The target is bacterial large ribosomal subunit protein uL24: MLGFSLNVKKNDQVAVITGKDKGKQGKVLRILRAKGKVIIEGVNQKKKHSRPTGKNPQGGIIEIDAPIHISNVMVICPNCSKLTRIGKKFLGNGKKVRICKKCQEVIEK

The starting binder is an antibody Fv: VH: QVQLVQSGAEVKKPGASVKVSCKASGYTSGVRVFHWVRQAPGQGLEWMGRIIFQMDATKYAPRLQDRVTMTRDTSTSTVYMELSSLRSEDTAVYYCARSYPPIPDGDYVWGQGTTVTVSS VL: DVVMTQSPLSLPVTLGQPASISCKSSQSIDENDPLNDLNWFQQRPGQSPRRLIYKISNRASGVPDRFSGSGSGTDFTLKISRVEAEDVGVYYCMQEYVSLGTFGQGTRLEIK

Modelled complex:
């Protein structure tokens, strides 16, 4: 089943609207399209045992931002700052862009 | 508890610029909107503009848009308002205020105000 | 530009009596419009403002229930059911529409 918001992109600011992280906000770090999930900075943090790496040479327990289902988030519009669903619009040159369904402004760039 | 701490009082001559800072103390997460509002002596509140902190997105009051610039520094959680080409009528207390518009019941927090006096 | 007009500009009130402040917008405000946000602020003497009411009728946290907001279209009202000494100050309506803010002129509430 496809996710509810296929228009969410990396670097979007989003808010969690349900679940244990309800009310938290963060930047989208990665989108897992096949599973309909996203990874959001500072949301759904879990502890994981980690091997030594360059970033954590000692290894041990680290916190990671685990995926959450995309239906649990809404995008925060950079123009009106409101929680919004995302629409699509075709520009005069045929390019498809995202719009905020609340303020109707283009979200791209 | 979040507090907004503004820079100190300033005395300026006509034609100069002033830059007022507003630092949010304590850790904050989520989208934050910072407004700048001024109040001339004995007068009401005048909205000057706002900046959406995470997105560096500004909107200014049309009366002031040619003279006002709002910026932010993410590393210090500070916003700035710069007003250029100062006139005596720009003498006022300048307030910053912060809102959390995605949160229906978010607090609207105000700084202590910064007095700017423009005199020759 | 939206213009917010308050009345009265000066409001002397006897302690314990009700007070009512009107705010009129030059443009009709659709209460179902998600881009419209009408607020009321209180500024006590010598202090920074504080928010009393957001989105027309919702009390901000810590605001006593004697304060209430109402209205629609172009007409909005702040009511204080029983004025107390601590209510002395200037009251402002403020409309945020499509991220642009506008304050009313303010209403000075005084105890007579």
């Amino acid at each position: 089943m496809l996710g509810f918001s296929l228009n969410v992109k990396k670097n979007d600011q989003v808010a969690v609207i349900t679940g244990k992280d309800k009310g938290k906000q963060g930047k989208v770090l990665r989108i897992l399209r096949a599973k309909g999930k996203v990874i959001i900075e500072g949301v759904n943090q879990k502890k994981k045992h980690s091997r030594p790496t360059g970033k954590n040479p000692q290894g041990g327990i680290i916190e990671i931002d685990a995926p959450i289902h995309i239906s649990n988030v809404m995008v925060i519009c950079p123009n009106c700052s409101k929680l919004t669903r995302i629409g699509k619009k075709f520009l005069g040159n045929g390019k498809k862009v995202r719009i905020c369904k609340k303020c109707q402004e283009v979200i791209e760039k | 508890q979040v507090q907004l701490v503004q820079s100190g009082a300033e005395v300026k001559k006509p034609g100069a610029s002033v830059k007022v800072s507003c630092k949010a103390s304590g850790y904050t997460s989520g989208v934050r909107v910072f407004h700048w509002v001024r109040q001339a002596p004995g007068q009401g509140l005048e909205w000057m503009g706002r900046i959406i902190f995470q997105m560096d997105a500004t909107k200014y009051a049309p009366r002031l848009q040619d003279r006002v610039t709002m910026t932010r520094d993410t590393s210090t959680s500070t916003v700035y308002m710069e007003l250029s080409s100062l006139r005596s009528e720009d003498t006022a207390v300048y307030y910053c205020a912060r809102s959390y518009p995605p949160i229906p019941d978010g607090d609207y927090v105000w700084g202590q105000g910064t007095t700017v006096t423009v005199s020759s | 530009d939206v213009v917010m007009t308050q009345s009265p500009l000066s409001l002397p009130v006897t302690l314990g009596q009700p007070a009512s402040i009107s705010c009129k917008s030059s443009q009709s405000i659709d209460e179902n419009d998600p881009l419209n946000d009408l607020n009321w602020f209180q500024q006590r003497p010598g202090q920074s403002p504080r928010r009393l009411i957001y989105k027309i009728s919702n009390r901000a946290s810590g605001v006593p229930d004697r304060f209430s907001g109402s209205g629609s279209g172009t007409d909005f009202t702040l009511k204080i059911s029983r004025v107390e000494a601590e209510d002395v100050g200037v009251y402002y309506c403020m409309q945020e529409y499509v991220s642009l803010g506008t304050f009313g002129q303010g209403t000075r509430l005084e105890i007579k």

The site consists of strand residues, among them target Gln13, Gln25, Ile76, Ser81 and Leu83, and loops that carry Pro78, Asn79, Cys80, Lys102 and Cys103. It offers nonpolar side chains interspersed with amides and backbone groups able to form hydrogen bonds. Numbering runs sequentially along each chain and follows no antibody scheme.

Each mutant is made from, and compared with, the best design so far, called the parent. However plausible, all structures and binding effects described here are computed, not measured.

## Mutant 1: heavy-chain 30 and light-chain 99

With heavy-chain p.Gly30Val and light-chain p.Ser99Trp, binding is expected to decrease relative to the parent. In the parent, heavy-chain Gly30 only grazes target Gln25, while light-chain Ser99 hydrogen-bonds to the backbone of target Asn79. The mutant cannot be placed reliably on the target. An indole may be too large for the space a hydroxyl occupied, but the effects of the two edits cannot be separated. Neither is kept.

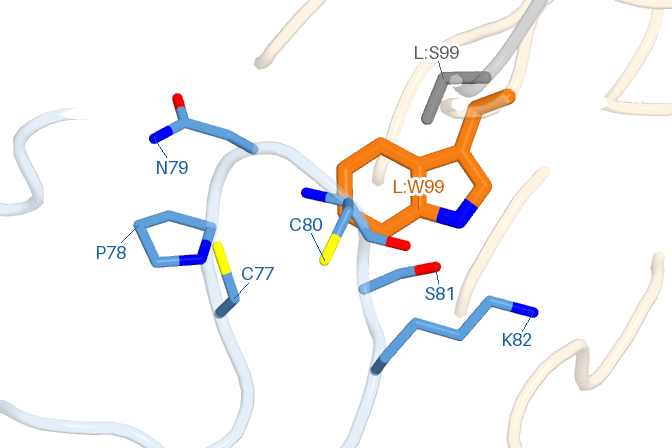
Light-chain p.Ser99Trp is laid onto the parent's pose beside target Cys77 to Lys82, with the old side chain gray, the new one orange and target residues blue. Throughout, dashed lines are the polar contacts of just the one model drawn; the text counts only contacts that most of the models share.

## Mutant 2: heavy-chain 31 and 33

Introducing heavy-chain p.Val31Ser and p.Val33Ala lowers the predicted affinity. Heavy-chain Val31 rests on target Ile76 and hydrogen-bonds through its backbone to target Gln25, whereas heavy-chain Val33 just brushes target Ser81. No dependable binding geometry emerges for the mutant. Both edits remove nonpolar surface, and although position 31 has more contact to lose, either could be responsible. The parent stays.

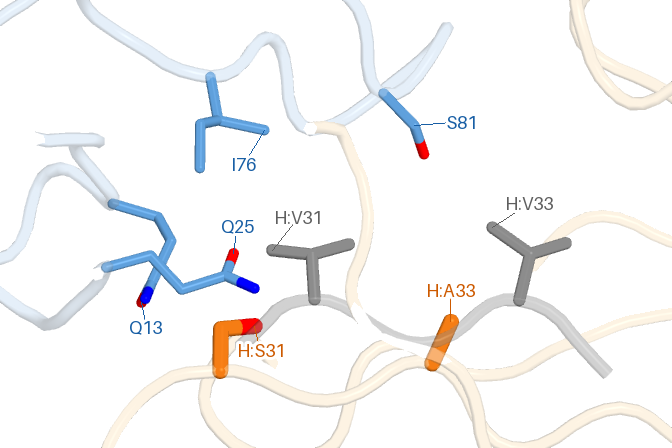
Heavy-chain p.Val31Ser and p.Val33Ala are shown with target Gln13, Gln25, Ile76 and Ser81.

## Mutant 3: heavy-chain 52

Heavy-chain p.Ile52Gln leaves the modelled hold on the target looser than the parent's. The isoleucine lies against target Pro78 and Ser81, and where the glutamine would lie is uncertain. A proline ring presents a hydrocarbon face, so an amide placed there would probably shed water without finding a good hydrogen-bond partner. Isoleucine is retained.

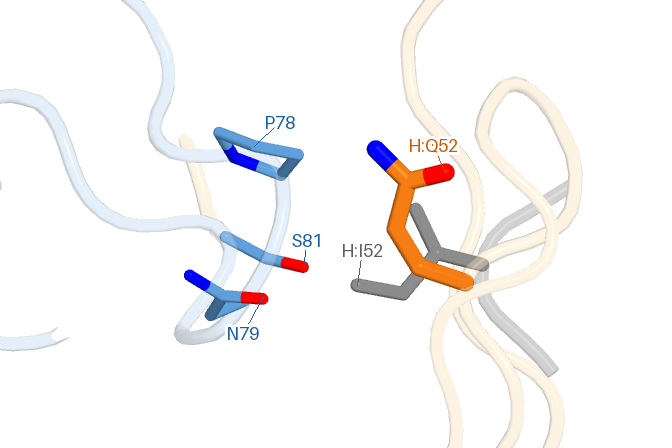
Heavy-chain p.Ile52Gln is shown with target Pro78, Asn79 and Ser81.

## Mutant 4: heavy-chain 31

Consider heavy-chain p.Val31Arg. Relative to the parent, the computed affinity is lowered. Arginine could in principle keep the backbone hydrogen bond to target Gln25, but its long, charged side chain seems a poor substitute for valine against target Ile76. This remains an inference, since the mutant yields no trustworthy model of the complex. The edit is dropped.

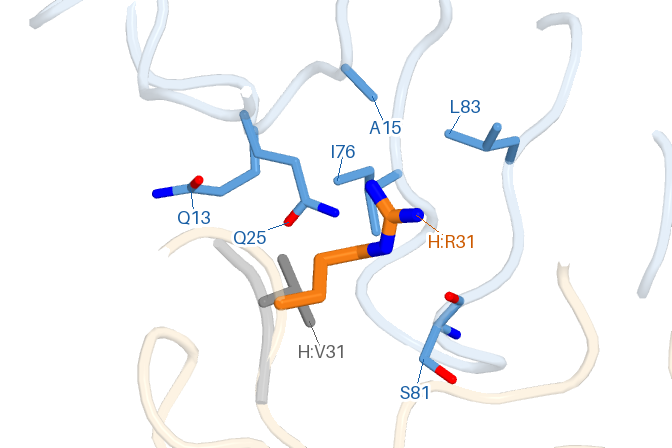
Heavy-chain p.Val31Arg is overlaid on the parent's pose near target Gln13, Gln25, Ile76 and Leu83.

## Mutant 5: heavy-chain 55 and 102

This mutant carries heavy-chain p.Met55Tyr and p.Pro102Gly; its predicted affinity is greatly increased over the parent's. Heavy-chain Tyr55 keeps the methionine's contacts with target Gln13, Ile76 and Pro78, reaches target Lys109, and adds a hydrogen bond to the backbone of Ile76. Tyrosine plausibly suits this patch because its ring covers nonpolar surface while its hydroxyl engages the main chain.

Heavy-chain Gly102 gives up the proline's packing against target Ile76 and Leu83, and merely skims Gln25 and Leu83. Elsewhere, heavy-chain Val31 gains contact with target Gln13, and heavy-chain Pro101 with target Ile76. Light-chain Ser99 trades its hydrogen bond to target Asn79 for packing against Cys80. Glycine may let the loop resettle, but the gain belongs to the pair of edits, and both pass into the new parent.

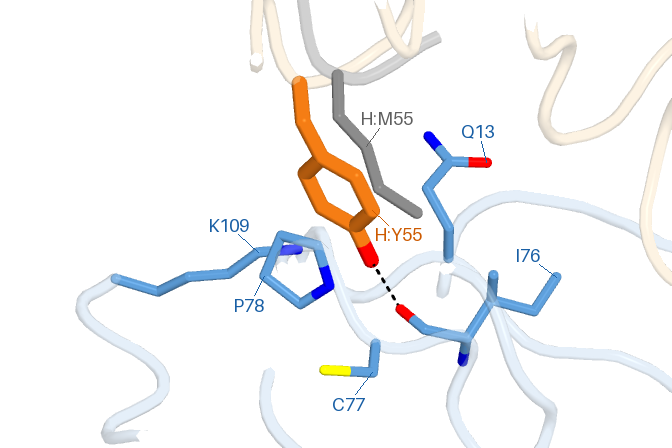
Heavy-chain p.Met55Tyr is shown with target Gln13, Ile76, Pro78 and Lys109.

## Mutant 6: heavy-chain 55 and light-chain 35

When heavy-chain p.Tyr55Trp and light-chain p.Leu35Phe are introduced, the complex is predicted to be far weaker. The parent's tyrosine hydrogen-bonds to the backbone of target Ile76, and its leucine nestles against target Cys80, Lys102 and Cys103. Both replacements are bulkier, and tryptophan lacks the hydroxyl. The mutant's position on the target is unresolved, and this pair alone cannot show how the loss is shared. The parent is unchanged.

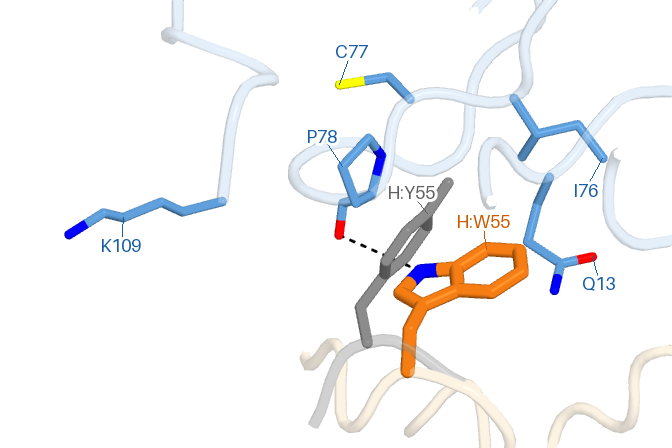
Heavy-chain p.Tyr55Trp is shown with target Gln13, Ile76, Pro78 and Lys109.

## Mutant 7: light-chain 35

Once light-chain p.Leu35Phe is taken alone, binding is expected to fall steeply relative to the parent. The leucine's contacts with target Cys80, Lys102 and Cys103 disappear, and phenylalanine finds no lasting partner. Heavy-chain Lys59 also loses a hydrogen bond to target Asn79, and light-chain Pro34 leaves target Lys102. A new salt bridge between light-chain Glu96 and target Lys82 evidently does not compensate. The rigid ring probably fits these loops poorly and shifts the binder. Leucine stays.

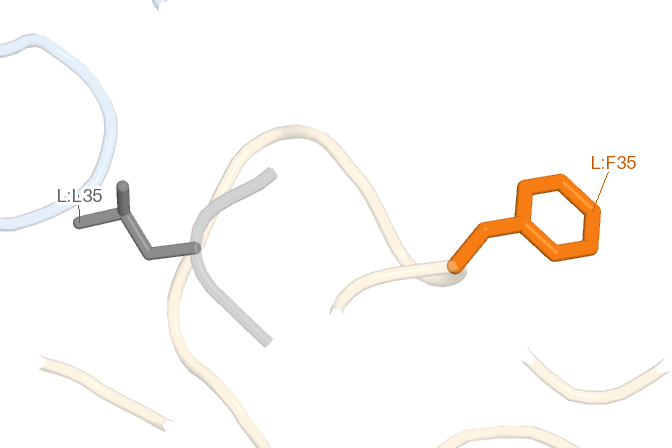
Light-chain p.Leu35Phe is shown with the parent laid onto the mutant's pose and no target residue near enough to draw.

## Mutant 8: heavy-chain 50 and 55

Introducing heavy-chain p.Arg50Ile and p.Tyr55Asp sharply lowers the computed affinity. Heavy-chain Arg50 hydrogen-bonds to the backbone of target Asn79, which an isoleucine side chain cannot do. Aspartate puts a small, charged group where the tyrosine ring covered target Ile76 and Pro78. Either change could be costly, and no credible pose is available to distinguish them. Both are discarded.

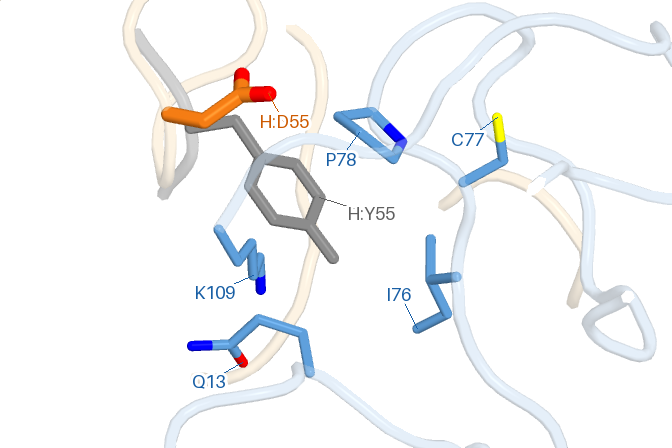
Heavy-chain p.Tyr55Asp is superposed on the parent's pose near target Gln13, Ile76, Pro78 and Lys109.

## Mutant 9: heavy-chain 31

Heavy-chain p.Val31Lys leaves the predicted hold on the target much looser. In this parent the valine touches both target Gln13 and Ile76, with its backbone bonded to target Gln25. The lysine's contacts cannot be assigned, but the result echoes that for arginine and suggests that a long, flexible cation cannot replace compact nonpolar packing here. Valine remains.

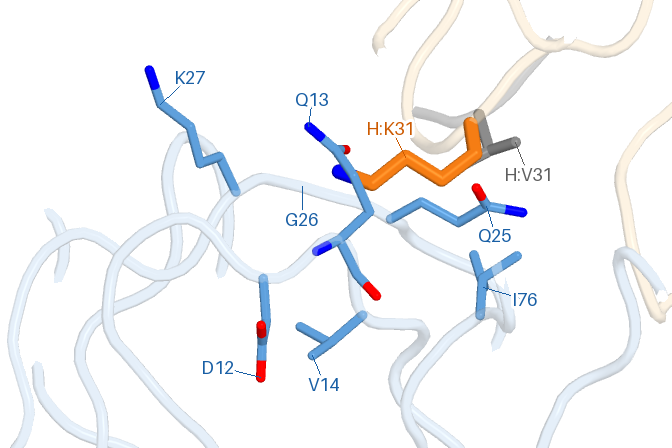
Heavy-chain p.Val31Lys is laid onto the parent's pose near target Gln13, Gln25, Lys27 and Ile76.

## Mutant 10: heavy-chain 55

Consider heavy-chain p.Tyr55Ile. The modelled affinity drops far below the parent's. Isoleucine is nonpolar, but it is short, branches close to the backbone, and has no group to replace the hydrogen bond to target Ile76. Although the mutant has no well-defined pose, the loss implies that hydrophobicity alone does not satisfy the patch formed by target Gln13, Ile76 and Pro78. Tyrosine is kept.

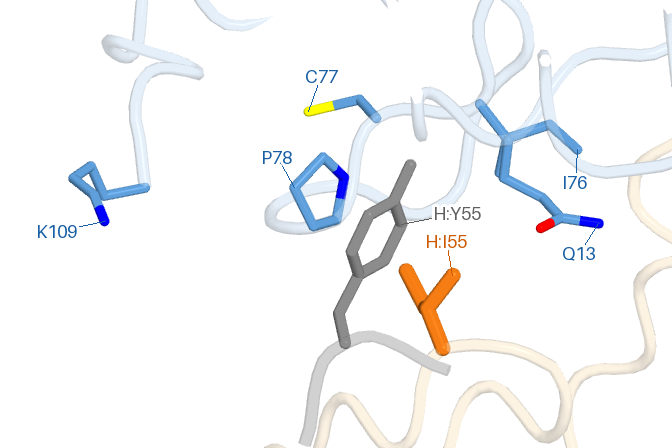
Heavy-chain p.Tyr55Ile is shown with target Gln13, Ile76, Pro78 and Lys109.

## Mutant 11: heavy-chain 29 and 31

Here the edits are heavy-chain p.Ser29Gln and p.Val31Tyr; predicted affinity is greatly decreased relative to the parent. The parent's serine makes no persistent contact, whereas its valine sits against target Gln13 and Ile76. Crowding by the tyrosine is a reasonable guess, but the bound arrangement is uncertain and the glutamine may also contribute. Neither edit goes forward.

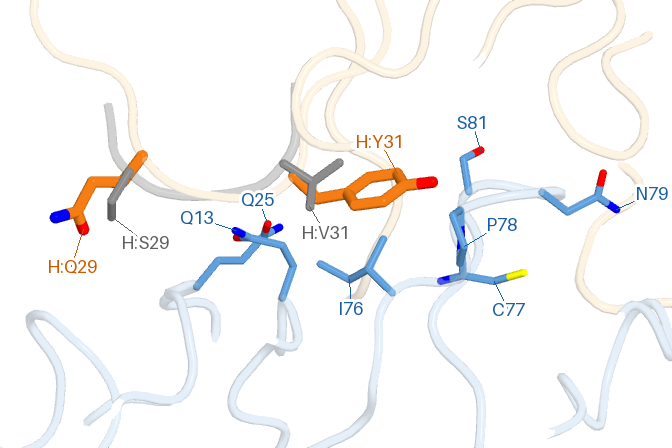
Heavy-chain p.Val31Tyr and p.Ser29Gln are overlaid on the parent's pose near target Gln13, Gln25, Ile76 and Pro78.

## Mutant 12: heavy-chain 30

When heavy-chain p.Gly30Leu is introduced, the modelled complex is tighter. Glycine scarcely reached target Gln25, and leucine now lies against it. The added side chain probably buries some of the glutamine's surface, whose methylene groups can accept nonpolar contact. Valine at this position, in mutant 1, came with a second edit and so offers no clean comparison. The leucine mutant becomes the parent.

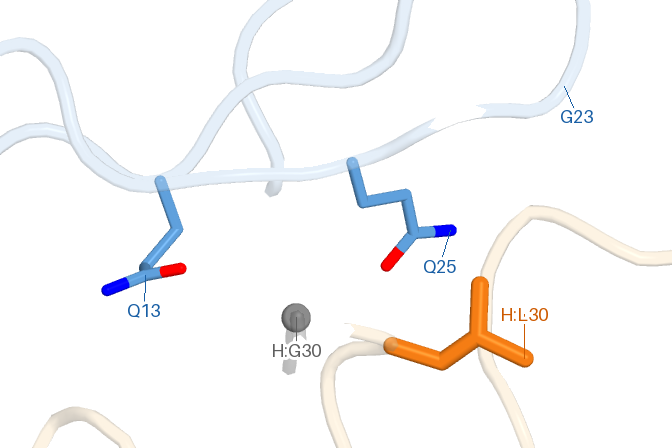
Heavy-chain p.Gly30Leu is shown with target Gln13, Gly23 and Gln25.

## Mutant 13: heavy-chain 55

With heavy-chain p.Tyr55Leu, binding is expected to decrease greatly. In the current parent, the tyrosine hydrogen-bonds to the backbones of target Gln13 and Ile76 while packing against those residues and Pro78. The mutant gives no reliable structure of the complex. Leucine branches farther out than isoleucine yet also fares badly, which points to the missing ring, reach or hydroxyl more than to branching. The parent stands.

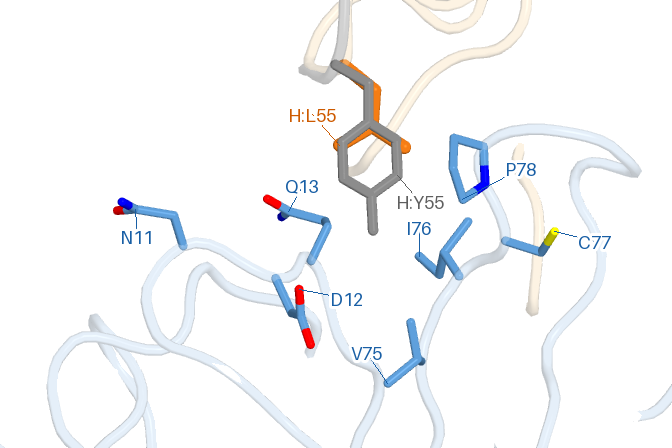
Heavy-chain p.Tyr55Leu is shown with target Asn11 to Gln13 and Val75 to Pro78.

## Mutant 14: heavy-chain 101

Introducing heavy-chain p.Pro101Ala raises the predicted affinity. Alanine preserves the contact with target Ser81 and adds a hydrogen bond from its backbone to target Gln25. Next to it, heavy-chain Gly102 gains a backbone-to-backbone hydrogen bond with target Ser81. Removing the proline ring frees an amide NH and relaxes the main chain, which probably lets the loop meet these polar partners. The edit is kept.

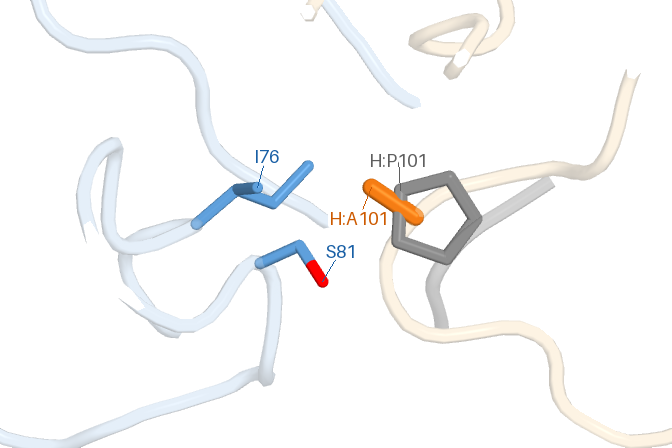
Heavy-chain p.Pro101Ala is shown with target Ile76 and Ser81.

## The resulting interface

The best design overall combines heavy-chain p.Gly30Leu, p.Met55Tyr, p.Pro101Ala and p.Pro102Gly. It is predicted to bind far better than the starting Fv, and its interface is modelled with confidence.

Its sequence is: VH: QVQLVQSGAEVKKPGASVKVSCKASGYTSLVRVFHWVRQAPGQGLEWMGRIIFQYDATKYAPRLQDRVTMTRDTSTSTVYMELSSLRSEDTAVYYCARSYAGIPDGDYVWGQGTTVTVSS VL: DVVMTQSPLSLPVTLGQPASISCKSSQSIDENDPLNDLNWFQQRPGQSPRRLIYKISNRASGVPDRFSGSGSGTDFTLKISRVEAEDVGVYYCMQEYVSLGTFGQGTRLEIK

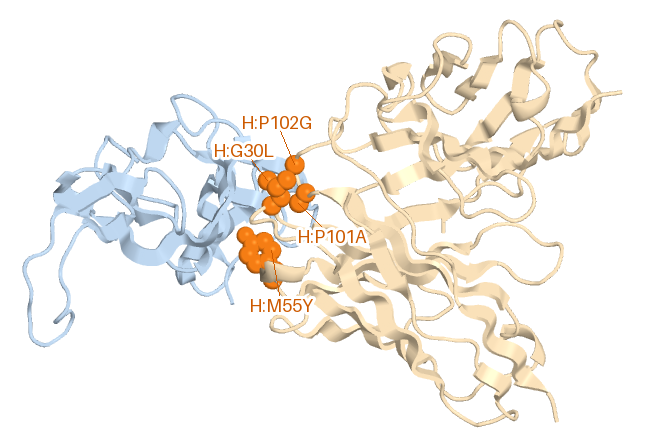
The whole final complex is shown with the target pale blue, the binder pale orange and the side chains that differ from the start as orange spheres.

The predictions favor close-fitting nonpolar cover over target Ile76 and Pro78, bordered by hydrogen bonds to the target's backbone. On the heavy chain, this means tyrosine at 55 to supply both, compact valine at 31, nonpolar isoleucine at 52, and leucine at 30 against target Gln25. Small residues at heavy-chain 101 and 102 let the main chain bond to target Gln25 and Ser81, although the glycine was never tested alone. On the light chain, leucine at 35 is favored against target Cys80, Lys102 and Cys103.

The final model also has heavy-chain Arg50 and Lys59 hydrogen-bonded to target Asn79, light-chain Asp37 in a salt bridge with target Lys82, and light-chain Val98 and Ser99 against target Cys80. No mutant isolates their contributions.

The predictions argue against long cations at heavy-chain 31, glutamine at heavy-chain 52, branched aliphatic residues at heavy-chain 55, proline at heavy-chain 101 and phenylalanine at light-chain 35. They favor added nonpolar bulk only where it fits the surface and leaves the backbone hydrogen bonds within reach.